Shaping a nanobody against an archaeal phosphoribosyltransferase domain

The starting design is a 122-residue nanobody that sits against a helix and nearby loops of a phosphoribosyltransferase domain-containing protein from Candidatus Pacearchaeota archaeon. Nothing here is measured: all structures and effects on binding are computed.

Target sequence, possibly one domain of the protein: MDFPEEFIRRGQFKLHSGDLSNKLYDVNSMLTNEQWFDFIKVGIPLGDYTYVGIATAGAIIASHFKPYAMVKDKELKGEVLGRYVLIDDVCTTERSLRDAIKIIGRLPEHIFVVVDRRTSKDLGINALFEV

Starting binder: QVQLVESGGGLVQAGASLRLSCAASGSINEDDILAAGWYRQAPGKQRELVAAILVKVGRTNYADSVKGRFTISRDRAKNMVYLQMNSLKPEDTAVYYCNFIIFIGKKPEESWGQGTQVTVSS

The predicted pose of the binder on its target:
């Protein structure tokens, strides 16, 4: 199944990466729908991990798993003990992921995103949708 | 409209194996199946995920307590999902439920089976 059309915003957008795009994948709106959020949660690797989310959508997703921490405004909120899973909503250039890893100071056991739109795939990422 | 029927449960001794099956009845387009899986519920506990498979990405996901012992698989042509349970332990005792997440209209919908009892004696 492709990413649901109802959460694709079309137009002219400047992404967090700085790149221009005709599409924005609105994961934040998707998370307001209980059925879609429940599906997203099924994709999260389970185990003895700290679940670390990148604000905002990544942090919302991660907060449903314990123990929980977040990266917001280039700061780590909470503690990351042991192995961790890093969670974000949309990955285009891996910059947000790499910045979070640098802030935490070590590699995650798993990386999860809702939408993988990377053109260059240097990190291993678990994704629900590849576009 | 979609009904799920589990089978394969029973009473076994610790160390034994069981294979659970879940059959979906009704007309299901494989392309609309988002995920399939097995959950379990022991008395007095909440239902927990045991194993799932995400159809689009092909990824399996297992609870830590069953990793290396249980294997989820499916038969796409028959709309069936299986749970091979090896090296069973008393703590695996629970009612096991199959679950399909199916895209109907514009939203995912869950379908649940009635459950099959698995009891593991020491």
């Amino acid at each position: 199944m492709d990413f649901p059309e109802e959460f694709i915003r079309r137009g002219q957008f400047k992404l967090h990466s700085g790149d221009l795009s005709n599409k924005l994948y609105d994961v934040n709106s998707m998370l307001t729908n209980e059925q879609w959020f429940d599906f997203i949660k099924v994709g999260i690797p389970l185990g003895d991990y700290t679940y670390v989310g990148i604000a905002t959508a990544g942090a919302i997703i991660a907060s449903h798993f314990k123990p929980y921490a977040m990266v917001k405004d280039k700061e780590l909120k909470g503690e990351v003990l042991g192995r961790y899973v890093l969670i974000d909503d949309v990955c285009t250039t891996e910059r947000s992921l790499r910045d979070a890893i640098k802030i935490i100071g070590r590699l995650p056991e798993h990386i999860f995103v809702v939408v993988d739109r990377r053109t260059s795939k240097d990190l291993g990422i678990n994704a629900l949708f590849e576009v | 409209q979609v009904q799920l029927v589990e089978s394969g449960g029973g009473l076994v001794q610790a160390g034994a194996s069981l294979r659970l099956s879940c059959a979906a009845s009704g007309s299901i387009n494989e392309d609309d199946i988002l995920a399939a899986g097995w959950y379990r519920q022991a008395p007095g506990k909440q239902r927990e995920l045991v194993a799932a498979i995400l159809v689009k990405v092909g990824r399996t996901n297992y609870a830590d307590s069953v990793k290396g012992r249980f294997t989820i698989s499916r038969d796409r042509a028959k709309n069936m999902v299986y749970l091979q349970m090896n090296s069973l332990k008393p703590e695996d005792t629970a009612v096991y439920y199959c679950n399909f997440i199916i895209f109907i209209g514009k939203k995912p919908e869950e379908s649940w089976g009635q459950g099959t009892q698995v009891t593991v004696s020491s």

Numbering runs sequentially along each chain, rather than by an antibody scheme. The binder's CDR1 and CDR3 loops cover target M1 and the helix residues Q35, W36 and F39. Its CDR2 reaches target N126 and L128 and, together with the framework, hydrogen-bonds to the target backbone between V42 and D48.

1. Q: In CDR2, R59 hydrogen-bonds to target N126, and N61 to the backbone of target V42, I44 and L46. K106 in CDR3 only grazes target E6 and W36. If R59→N + N61→Y + K106→N went into the binder, would the complex be more or less stable? A: Much less stable, by prediction, so the starting design stays. The variant finds no reliable pose. A bulky tyrosine probably cannot reproduce the small amide's backbone hydrogen bonds, though the three swaps cannot be judged separately.

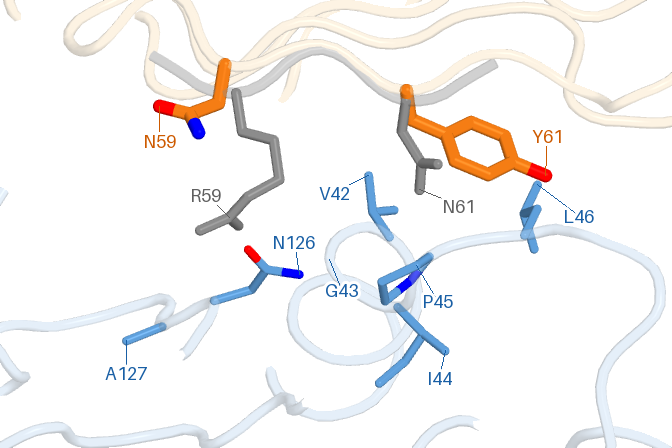
N61→Y and R59→N near target V42 to L46, N126 and A127, with the variant laid onto the earlier pose (old side chains gray, new ones orange, target blue). The close-ups each come from a single predicted structure, whose polar contacts are dashed; a bond that most other predictions lack is treated as absent in the text.

2. Q: R59 lies against target N126, and I101 in CDR3 rests on target F39. How would you characterise the binding outcome of R59→L + I101→L? A: Predicted binding is severely impaired, and both swaps are dropped. Again no dependable placement emerges. Leucine lacks arginine's reach and hydrogen-bond donors, but the reshaped side chain at 101 could equally be responsible.

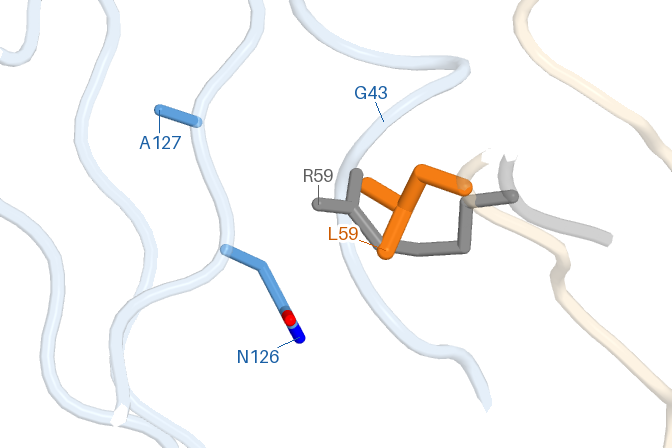
R59→L beside target G43, N126 and A127.

3. Q: E110 in CDR3 has no lasting contact with the target. Which direction does binding move with E110→K? A: Upward in the prediction, making this the best design so far. K110 forms a salt bridge with target D38, while the binder's R59 loses its hydrogen bond to target N126. Replacing a negative charge with a positive one near an aspartate likely explains the gain.

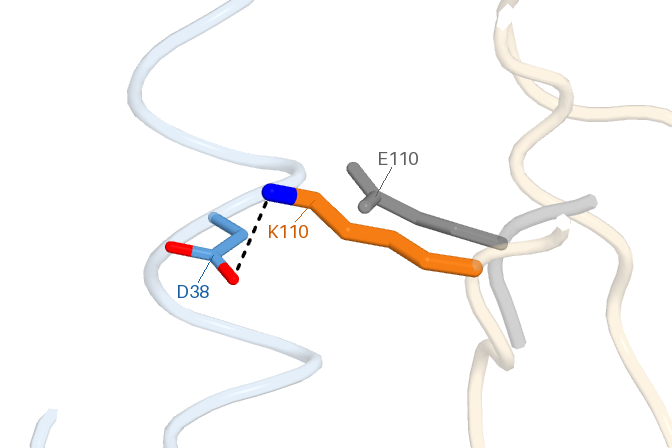
E110→K beside target D38.

4. Q: In CDR3, F103 touches target M1 and W36, and P108 touches target Q35 and W36. Could F103→Y + P108→L cost the binder some of its grip? A: No, the modelled grip tightens, and both swaps join K110 in the best design so far. The new residues keep the same partners, and the binder's L54 now also reaches target F39. Leucine may cover the tryptophan better or free the loop to settle, but the pair shares the credit.

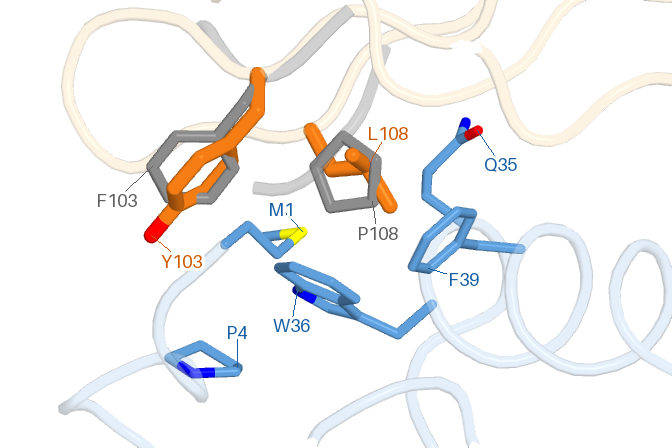
F103→Y and P108→L among target M1, P4, Q35, W36 and F39.

5. Q: L34 in CDR1 contacts target M1 and F39, I101 contacts target F39, and L108 contacts target Q35 and W36. Would L34→T + I101→L + L108→G leave the complex more or less stable? A: It is predicted to be far less stable, and the swaps are discarded. No convincing pose remains. Threonine and glycine offer much less nonpolar surface than leucine, so together they plausibly leave the target's aromatic patch poorly covered.

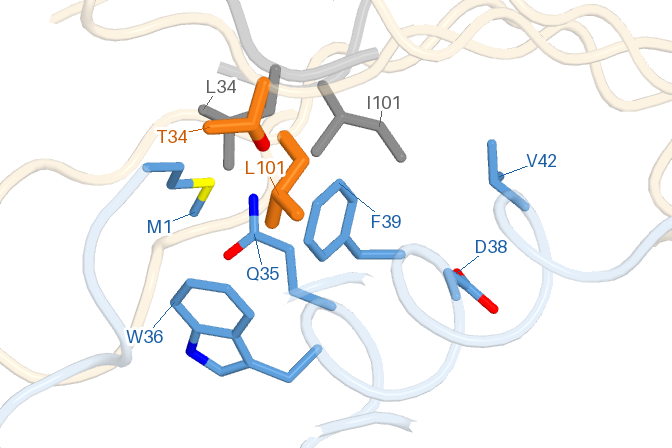
I101→L and L34→T with target M1, Q35, W36, D38, F39 and V42.

6. Q: R59 rests on target N126, while Y103 and L108 flank target W36, also touching its M1 and Q35 respectively. What is the binding outcome of R59→N + Y103→K + L108→S? A: Heavily impaired binding is predicted, so none is kept. The binder cannot be placed with confidence. Putting a charge and a small polar group beside the tryptophan may undo hydrophobic packing, although shortening residue 59 could contribute too.

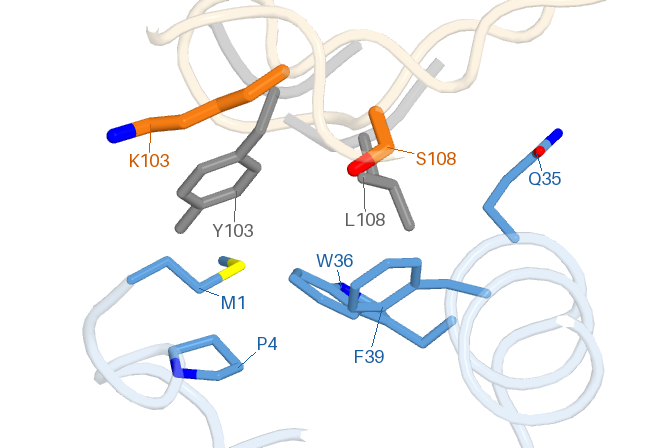
L108→S and Y103→K near target M1, P4, Q35, W36 and F39, with the variant laid onto the earlier pose.

7. Q: L34 lies on target M1 and F39, and Y103 on target M1 and W36. Which way does binding move with L34→V + Y103→T? A: Predicted binding stays about flat, and the trial 4 design remains the best so far. V34 keeps both partners, whereas T103 merely brushes target M1. Elsewhere, the binder's V57 takes over target L128 from L54, and L108 reaches target F39. This repacking may offset the lost ring.

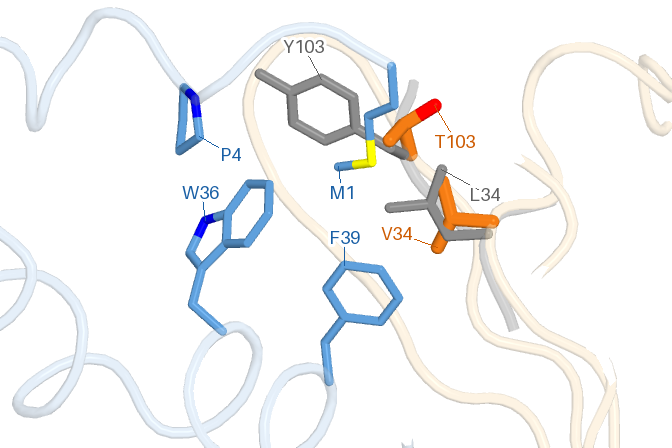
L34→V and Y103→T with target M1, P4, W36 and F39.

8. Q: In CDR2, I53 skims target V42, and L54 meets target F39, V42 and L128. I101 also touches target F39. Could I53→T + L54→V + I101→L weaken the binder's hold? A: Yes, the predicted hold loosens greatly, and the swaps are set aside. T53 and L101 keep their contacts, but the shorter V54 no longer reaches target L128. That gap may matter, though I101→L has also featured in two earlier large losses.

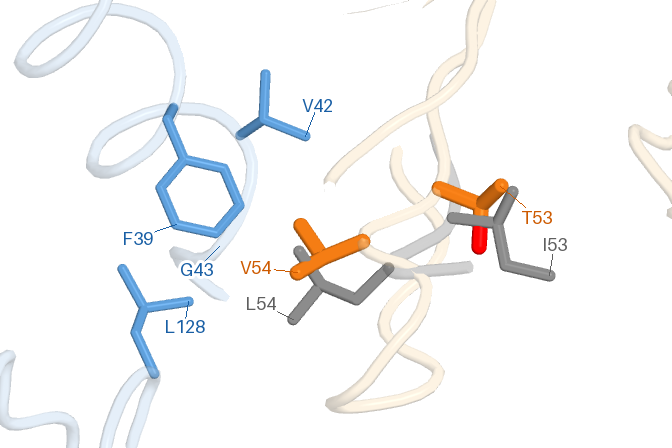
L54→V and I53→T near target F39, V42, G43 and L128.

9. Q: L108 sits against target Q35 and W36. With L108→H, would the complex be more or less stable? A: More stable, according to the model, and this becomes the best design so far. Residue 108 leaves target W36 but gains a backbone hydrogen bond with target Q35. The pose shifts, bringing the binder's L49 and A52 onto target V42, while its L34 trades target M1 for Q35 and its L54 leaves target L128. The gain may come from the new bond, the reseating or both.

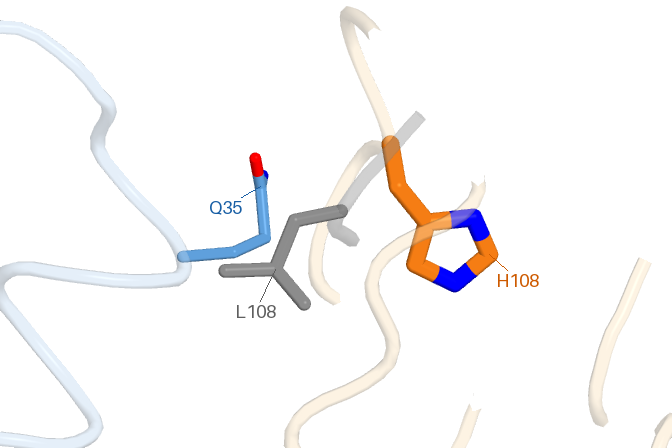
L108→H beside target Q35, with the old binder laid onto the new pose.

10. Q: L34 now contacts target Q35, W36 and F39. How does binding fare with L34→I? A: It is greatly impaired in the prediction, so leucine stays. I34 retains target W36 and F39 but loses Q35, and the pose moves. Isoleucine branches closer to the backbone and may fit this arrangement poorly. Similarly branched valine was tolerated in trial 7, so the effect probably depends on the surroundings.

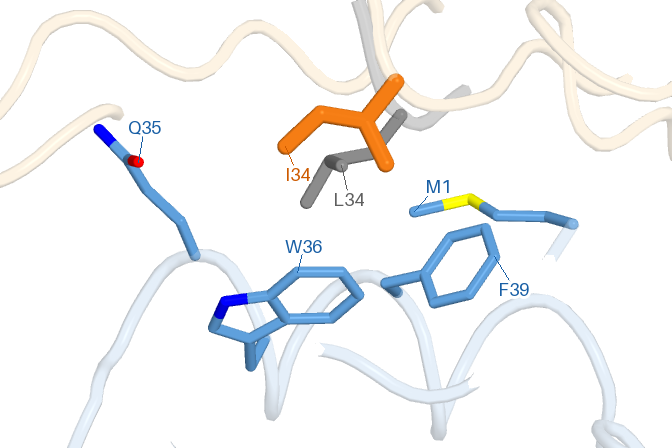
L34→I among target M1, Q35, W36 and F39.

11. Q: E109 in CDR3 makes no persistent contact with the target. In which direction does E109→Q move binding? A: Sharply downward, as modelled, and the swap is not kept. Q109 makes no persistent contact either. Other contacts rearrange, with the binder's L34 moving from target Q35 to M1 and its L49 leaving target V42, but these do not explain so large a loss.

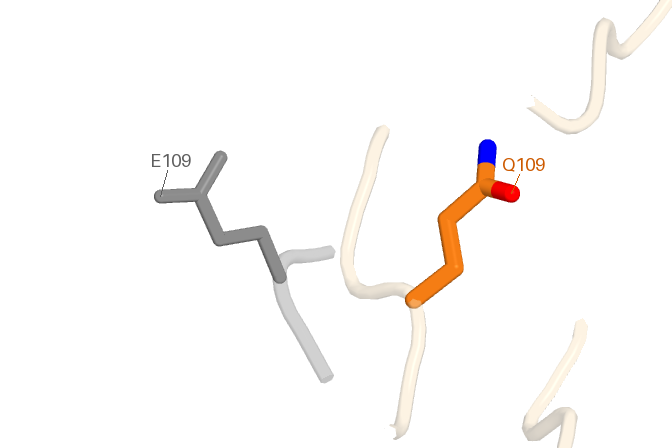
E109→Q, with the old binder laid onto the new pose and no target residue close enough to draw.

12. Q: L54 presses on target F39 and V42. Could L54→I cost the binder some grip? A: Yes, the predicted grip loosens a great deal, and L54 is retained. I54 has the same partners, but nearby the binder's A52 leaves target V42 and its V57 leaves target F39. Branching next to the backbone may disturb how CDR2 seats, which would also fit the valine in trial 8.

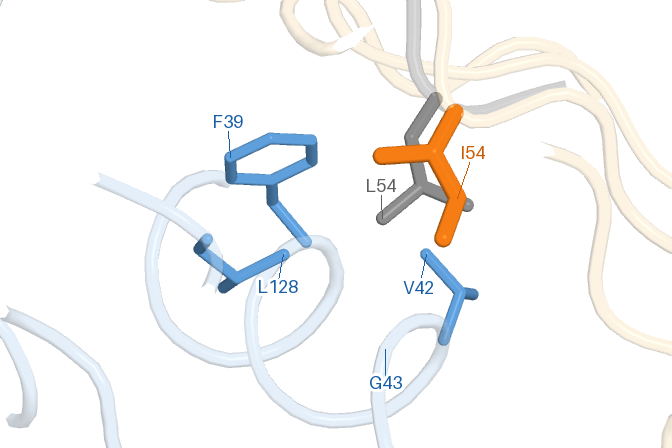
L54→I near target F39, V42, G43 and L128.

13. Q: Y103 now hydrogen-bonds to target E6 and touches target N33, Q35 and W36. Would Y103→F make the complex more or less stable? A: Less stable, by prediction, so tyrosine stays. F103 keeps only target W36. Removing the hydroxyl removes the bond to target E6, which may help position the ring in this pose. Trial 7 suggests that tyrosine is not needed in every setting.

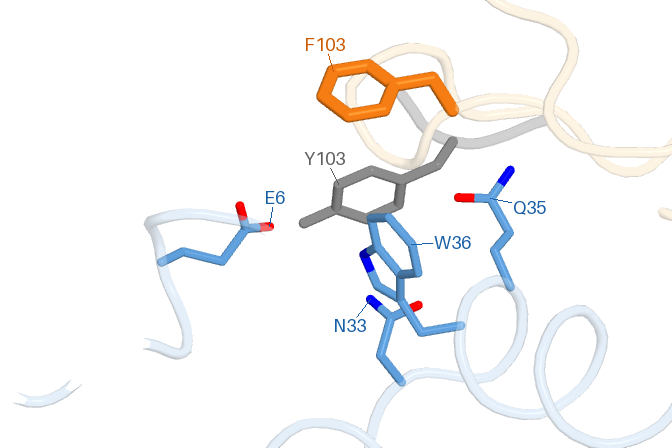
Y103→F with target E6, N33, Q35 and W36.

14. Q: L34 touches target Q35, W36 and F39, I101 touches target Q35, D38 and V42, and H108 has its backbone hydrogen bond with target Q35. What is the binding outcome of L34→M + I101→F + H108→L? A: Predicted binding improves, and all three enter the best design so far. M34 spans target M1, W36, F39 and F129. F101 covers target D38, F39 and V42, and L108 meets target Q35, W36 and F39. A flexible methionine, a broad ring and a leucine probably enclose the target's aromatic patch more fully, though no single swap can be credited.

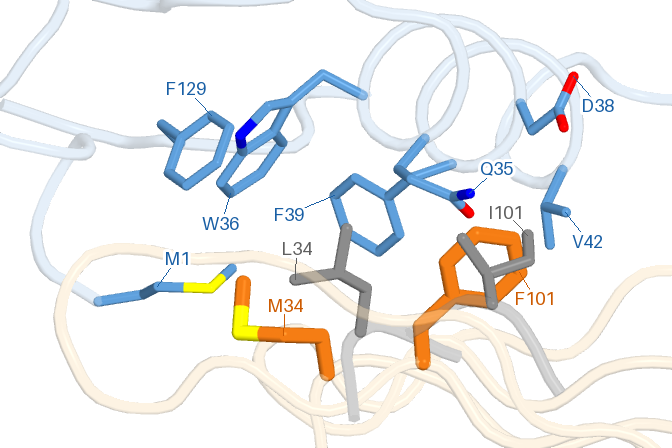
I101→F and L34→M among target M1, Q35, W36, D38, F39, V42 and F129.

15. Q: Y103 hydrogen-bonds to target E6 and leans on target W36. Where does binding go with Y103→I? A: Essentially nowhere in the prediction, and tyrosine is kept. I103 loses target E6 but still touches W36. The hydrogen bond thus seems dispensable here, perhaps because the new neighbours hold the patch well enough.

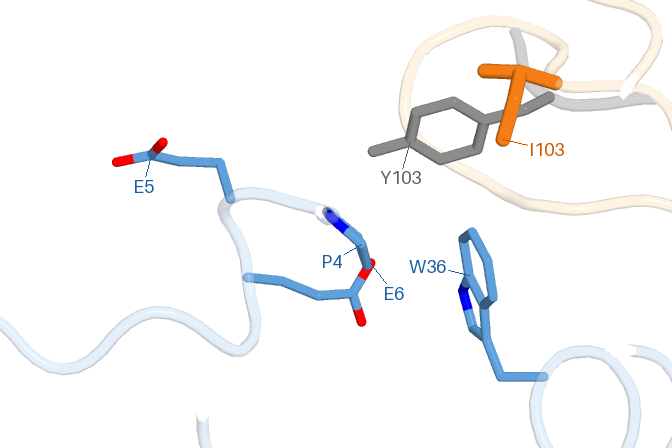
Y103→I near target P4, E5, E6 and W36.

The best design overall comes from trial 14. It carries L34→M + I101→F + F103→Y + P108→L + E110→K and is predicted to bind far better than the start, with a confidently modelled interface.

Final binder: QVQLVESGGGLVQAGASLRLSCAASGSINEDDIMAAGWYRQAPGKQRELVAAILVKVGRTNYADSVKGRFTISRDRAKNMVYLQMNSLKPEDTAVYYCNFFIYIGKKLEKSWGQGTQVTVSS

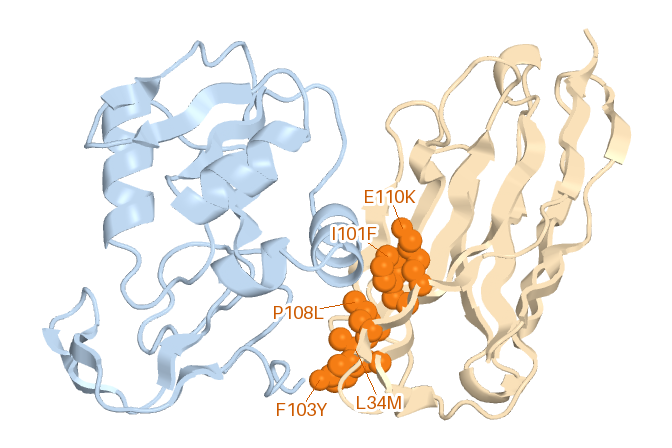
The whole final complex, with the target pale blue, the binder pale orange and side chains that differ from the start as orange spheres.

The predictions favor generous nonpolar cover over target W36, F39 and V42, supplied by the binder's M34, L54, F101 and L108, and a positive charge at binder position 110 facing target D38. Histidine also suits binder position 108 in a shifted pose. Position 103 is more forgiving: tyrosine reaches target E6, but isoleucine does about as well in the final setting. The binder's R59 and N61 hydrogen-bond to the target backbone from V42 to L46 and look worth keeping, although neither was changed alone.

The predictions disfavor isoleucine at binder positions 34 and 54, and glutamine in place of E109 despite its lack of steady contact. Leucine at 101 and glycine or serine at 108 appear only in poorly performing combinations, so they are suspect without being individually to blame.